# Tuning an antibody against a Nif11 domain

One glutamate on the target, a Nif11 domain-containing protein from Rhodospirillales, sits cradled in the backbone of an antibody loop. Nearby, a helix presents lysines and hydrophobic side chains to other loops of this Fv. All structures here are computed rather than measured, as is every verdict on whether binding rises, falls or holds.

The target: MSRENVMKMIAQIEAGEISITELPDKASAADIVKFGKAIGIDFSTDDLGAFLRLRIASAESLPRPWGWPIARELGLVRS

The starting Fv: VH: QVQLQESGGGLVNLGGSMTLSCVASGFTLKDYFMSWVRQTPEKTLELVAAITKLGGNKYYPDTLKGRVTISRDNAKKTLYLQMSSLNFEDTALYYCARLDFDELYLDYWGQGTTVTVSS VL: DIELTQSPPSLPVSLGDQVSISCRSSQSLEDSEFGNLLHWYLQKPGQSPKLVIYKASNRFSGVPDRFSGSGSGTDFTLKISRVAAEDLGLYFCSQGAFLRSTFGSGTKLEIK

H: and L: mark the heavy and light chains, and unprefixed residues, such as that glutamate, E22, belong to the target. Numbering is sequential along each chain. Each design is built on, and compared with, the best so far, called the parent.

1. What does L:F98->L do in CDR-L3? The phenylalanine rests against A38. Predicted binding is unchanged, and the parent stays. Leucine only grazes A38, suggesting that the ring's contact adds little.

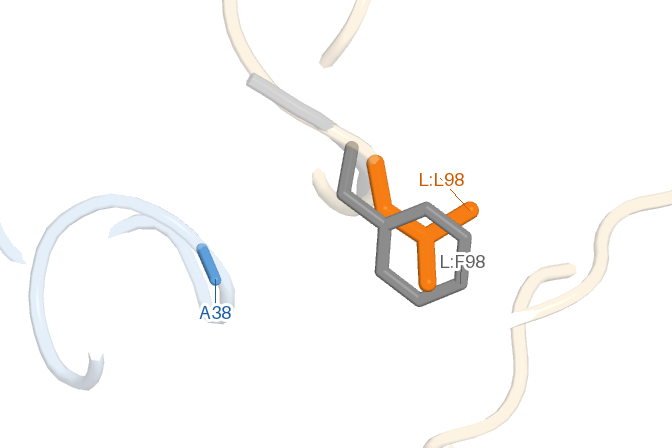
L:F98->L beside A38, with the old side chain gray, the new one orange and target residues blue, as in the other close-ups. In every panel, a dashed line is a polar contact in that particular model; the text goes by what most predictions agree on, which may be fewer bonds.

2. How does H:L104->M fare in CDR-H3? The leucine lies against K34. Predicted binding holds level, so the mutation is dropped. Methionine reaches K37 and A38 as well, and H:D102 gains a salt bridge to K34, but more contacts do not automatically make a better design.

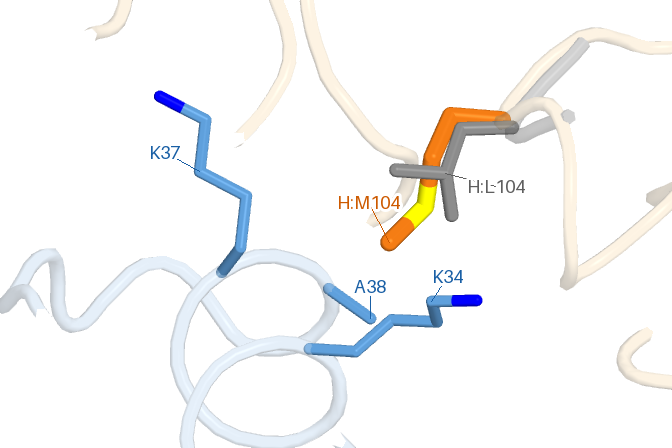
H:L104->M with K34, K37 and A38.

3. What happens when acids trade lengths in H:D100->E + L:E33->D? H:D100 in CDR-H3 has no steady target contact, while L:E33 in CDR-L1 touches V33 and S44 and hydrogen-bonds to T45, including its backbone. Predicted binding is stronger, and this becomes the parent. H:E100 still makes no steady contact. L:D33 keeps the hydrogen bonds and settles against S44 and T45, so the shorter acid may fit better, though this design cannot separate the two mutations.

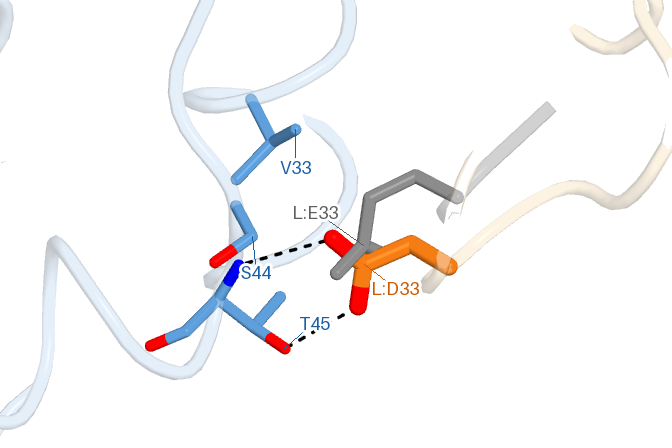
L:E33->D with V33, S44 and T45.

4. What comes of H:T52->L + H:G55->S + H:L104->M? In CDR-H2, H:T52 and the backbone of H:G55 hydrogen-bond to E22, while H:L104 touches K34. Predicted binding is about the same, and the parent stands. H:L52 gives up its hydrogen bond but reaches F35 and I39, H:S55 adds a bond to E22, and H:M104 stays on K34. With the H:G56 bond to E22 also gone, gains and losses may cancel.

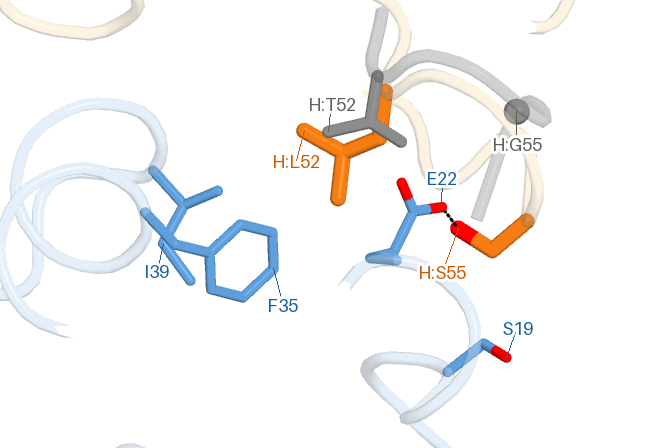
H:T52->L + H:G55->S with S19, E22, F35 and I39.

5. What does adding a side chain do in H:G56->K? The glycine binds E22 through its backbone. No real change in predicted binding follows, so the parent remains. Lysine preserves that bond and lies along S19 and E22, but the H:K53 backbone bond to E22 disappears, perhaps offsetting the gain.

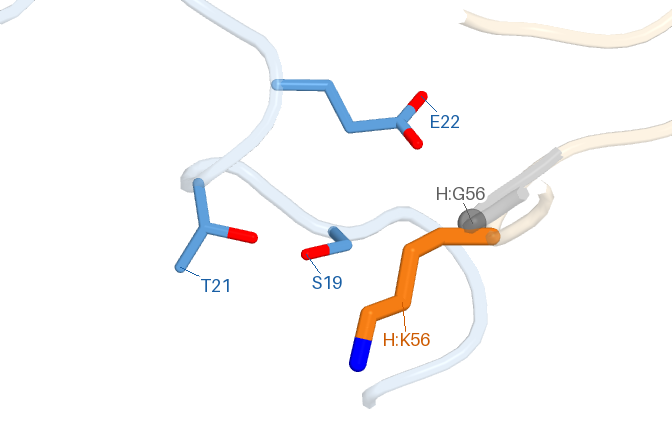
H:G56->K with S19, T21 and E22.

6. How does the site respond to H:T52->F? The threonine touches E22 and hydrogen-bonds to it. Predicted binding is weaker, and the mutation is discarded. The ring meets E22, F35, A38 and I39, but H:F33 loses F35 and L:L99 loses its backbone bond to A38. Leucine also lacked the hydroxyl and was tolerated in design 4, albeit with a serine nearby, so bulk may be the trouble.

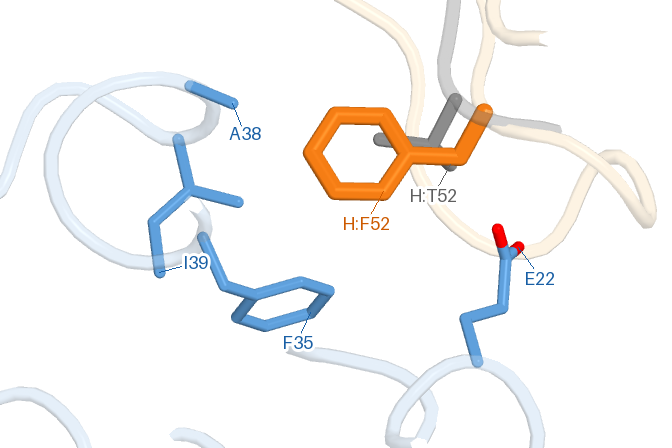
H:T52->F with E22, F35, A38 and I39.

7. What about H:L104->P + L:F34->I? H:L104 touches K34, and L:F34 in CDR-L1 spreads across A30, V33, K34 and K37. The pair gives weaker predicted binding and is set aside. Proline has no steady contact, and isoleucine retains only K37. Both uncover part of the helix, so either could be responsible.

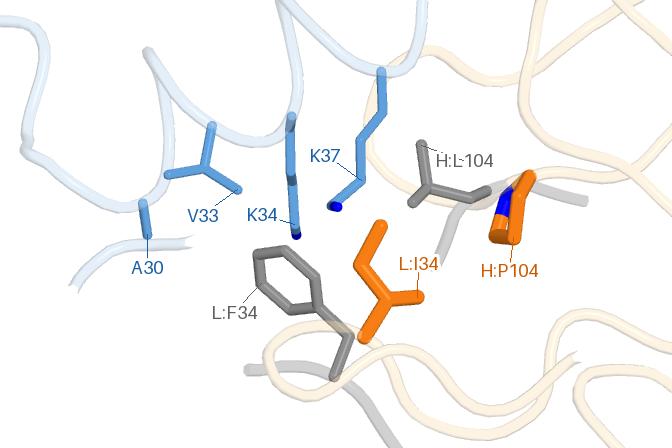
L:F34->I + H:L104->P with A30, V33, K34 and K37.

8. Where does H:F101->R + L:F34->S lead? H:F101 in CDR-H3 leans on K34 and F35, and L:F34 covers the helix from A30 to K37. Predicted binding is far weaker, and the parent is kept. The complex cannot be modelled reliably, leaving no new contacts to read. Losing both rings while putting a positive charge near K34 is a plausible cause.

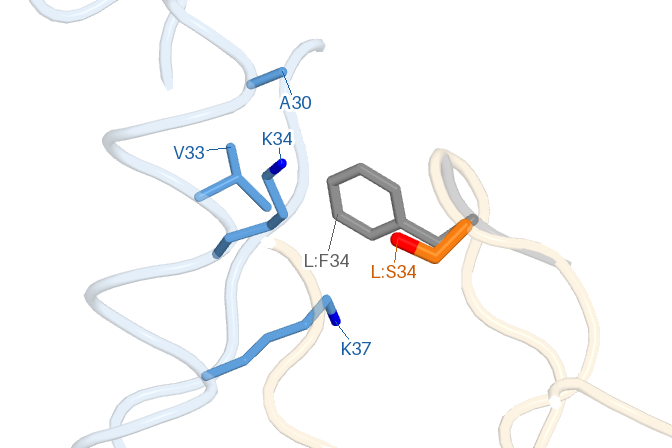
L:F34->S laid onto the parent's pose, with A30, V33, K34 and K37.

9. Does H:Y105->V matter? This CDR-H3 tyrosine has no steady contact with the target. Predicted binding comes out stronger, making this the new parent. Valine makes no steady contact either, so the interface offers no explanation; an effect on loop shape is one possibility.

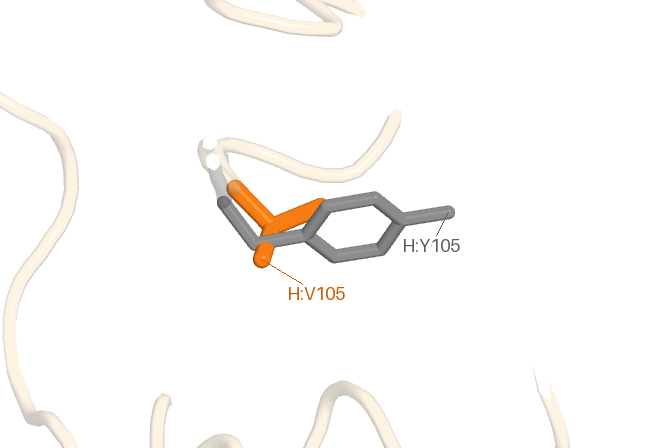
H:Y105->V, with no target residue close enough to draw.

10. What does the reversal L:D33->E reveal? The aspartate touches S44 and T45 and hydrogen-bonds to both the side chain and backbone of T45. Weaker predicted binding results, so aspartate stays. Glutamate regains V33 but keeps only the backbone bond to T45. This isolates one mutation from design 3 and supports the idea that the shorter acid suits this spot.

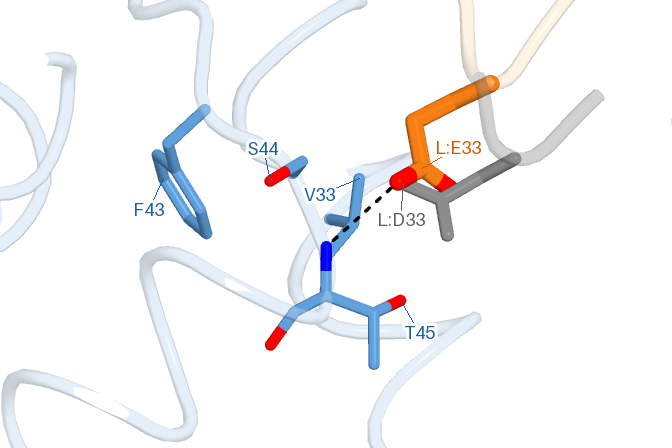
L:D33->E with V33, F43, S44 and T45.

11. How does H:F33->Y + H:D102->F play out? H:F33 in CDR-H1 sits against F35 and A38. H:D102 holds K34 by a salt bridge and a backbone hydrogen bond, though it is also near the like-charged D31. Predicted binding is much weaker, with no dependable model of the complex, and neither mutation is kept. Removing the salt bridge or pushing a hydroxyl into a hydrophobic patch could each be costly.

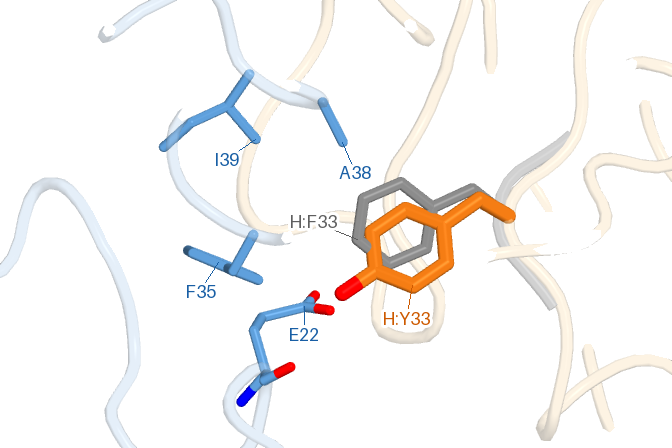
H:F33->Y laid onto the parent's pose, with E22, F35, A38 and I39.

12. What is the effect of H:L54->F + H:G56->L + L:R100->P? H:L54 touches T21 and E22, and both heavy-chain residues bind E22 through their backbones. L:R100 in CDR-L3 hydrogen-bonds to the G40 backbone. The trio makes predicted binding weaker and is dropped. Both backbone bonds to E22 survive and H:L56 reaches S19, but H:F54 loses T21 and proline has no steady contact. The lost G40 bond is one suspect among several.

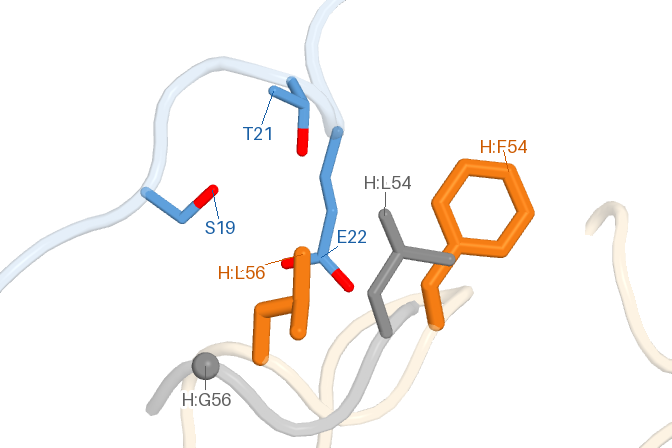
H:G56->L + H:L54->F with S19, T21 and E22.

13. What follows from H:F33->Y + H:L104->A + L:G96->H? H:F33 touches F35 and A38, H:L104 touches K34, and L:G96 in CDR-L3 has no steady contact. Predicted binding is far weaker, no trustworthy pose emerges, and the parent stays. Tyrosine is shared with design 11, which makes it suspect, but trimming the leucine or crowding the glycine's position could also be responsible.

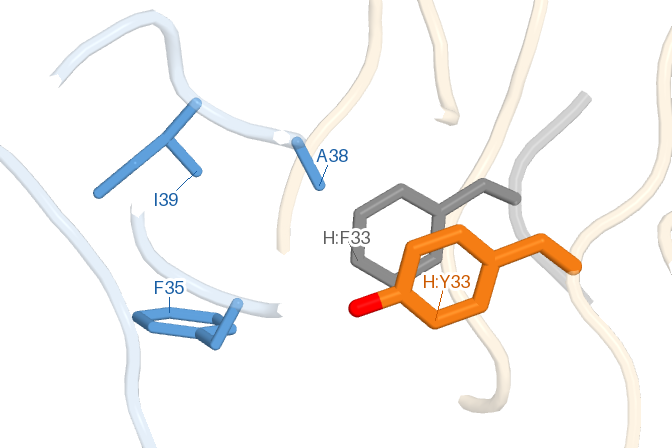
H:F33->Y with F35, A38 and I39.

14. How does H:L54->I + H:G56->K + L:L99->V compare? H:L54 touches T21 and E22, and it and H:G56 offer backbone bonds to E22. L:L99 rests on A38 and I39. This combination has stronger predicted binding and takes over as parent. H:I54 stays on E22, while H:K56 stretches along E17, S19 and E22 and hydrogen-bonds to the G16 backbone. L:V99 keeps both neighbours and makes a backbone bond to A38. A lysine plausibly suits this acidic loop, but alone it was neutral on an earlier parent, so no single mutation gets the credit.

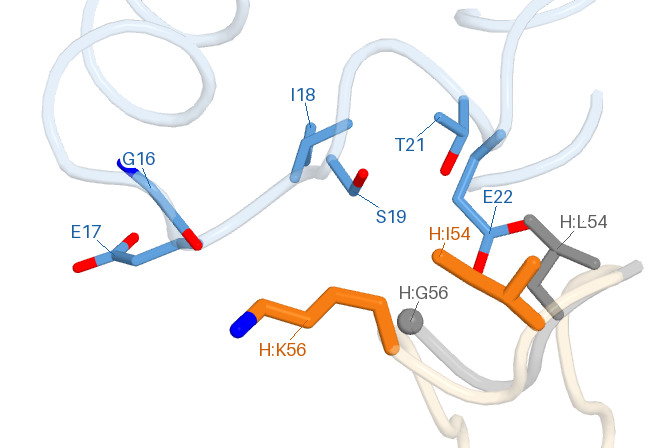
H:G56->K + H:L54->I with G16, E17, I18, S19, T21 and E22.

15. What does L:D31->E + L:A97->L do around K37? L:D31 in CDR-L1 forms a salt bridge with that lysine, and L:A97 in CDR-L3 touches it. Predicted binding turns far weaker, so both are discarded. The salt bridge persists and leucine still meets K37, but the longer acid comes close to D42. Repulsion and crowding may contribute, though the contacts hardly explain so large a loss.

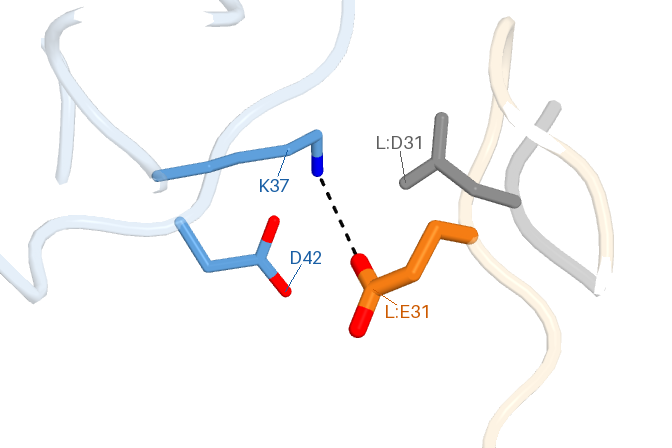
L:D31->E with K37 and D42.

16. What does a charge do in H:L104->K? The leucine lies against K34. Far weaker predicted binding follows, and leucine is retained. The new lysine still touches K34, placing like charges together. Since the similarly long but neutral methionine was tolerated, charge is the likely problem.

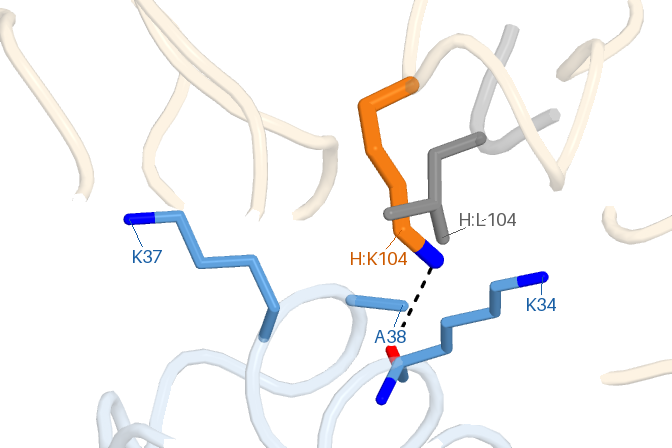
H:L104->K with K34, K37 and A38.

17. What results from H:T52->S + H:Y59->S + L:F34->L? H:T52 touches and hydrogen-bonds to E22, H:Y59 in CDR-H2 rests on I39, and L:F34 covers V33, K34 and K37. Predicted binding is weaker, leaving the parent in place. H:S52 keeps only the hydrogen bond, H:S59 scarcely reaches I39, and L:L34 loses V33. Each smaller side chain gives up some packing, so the cost may be shared.

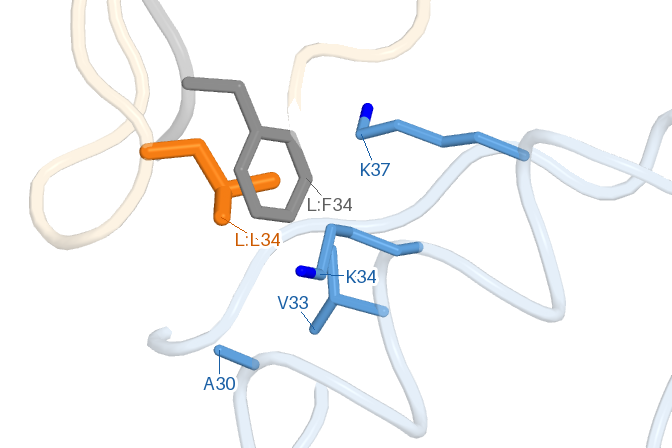
L:F34->L with A30, V33, K34 and K37.

The best overall is design 14, with a confidently modelled interface and far stronger predicted binding than the start. It carries H:L54->I + H:G56->K + H:D100->E + H:Y105->V + L:E33->D + L:L99->V.

Its sequence: VH: QVQLQESGGGLVNLGGSMTLSCVASGFTLKDYFMSWVRQTPEKTLELVAAITKIGKNKYYPDTLKGRVTISRDNAKKTLYLQMSSLNFEDTALYYCARLEFDELVLDYWGQGTTVTVSS VL: DIELTQSPPSLPVSLGDQVSISCRSSQSLEDSDFGNLLHWYLQKPGQSPKLVIYKASNRFSGVPDRFSGSGSGTDFTLKISRVAAEDLGLYFCSQGAFVRSTFGSGTKLEIK

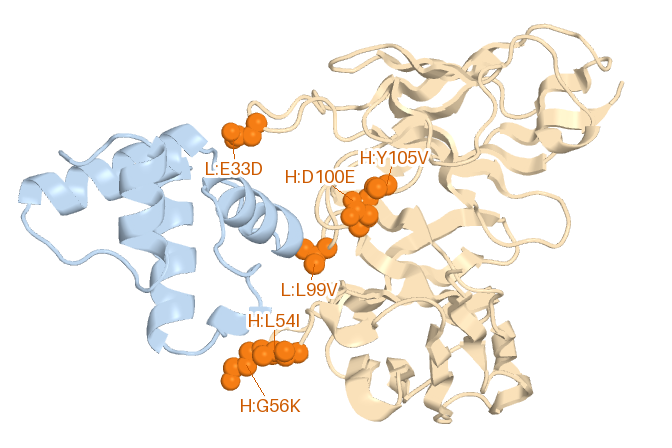
The final complex, with the target pale blue, the binder pale orange and side chains that differ from the start as orange spheres.

What does this target want? The predictions favor holding E22 with the CDR-H2 backbone from H:K53 to H:K56, helped by a modestly sized residue such as H:T52. On the helix, they favor meeting K34 and K37 with acids, H:D102 and L:D31, and flanking them with uncharged hydrophobic side chains: H:F101, L:F34 and leucine or methionine at H:104. H:F33, H:Y59 and L:V99 cover the hydrophobic patch of F35, A38 and I39, while L:R100 bonds to the G40 backbone. At T45, the short acid L:D33 is preferred, and valine beats tyrosine at H:105 despite making no steady contact.

The predictions argue against a positive charge beside K34, a phenylalanine at H:52 and a longer acid at L:33. Replacing L:F34, putting tyrosine at H:33 and enlarging the residues around K37 also look risky, although those mutations were only tested in combination.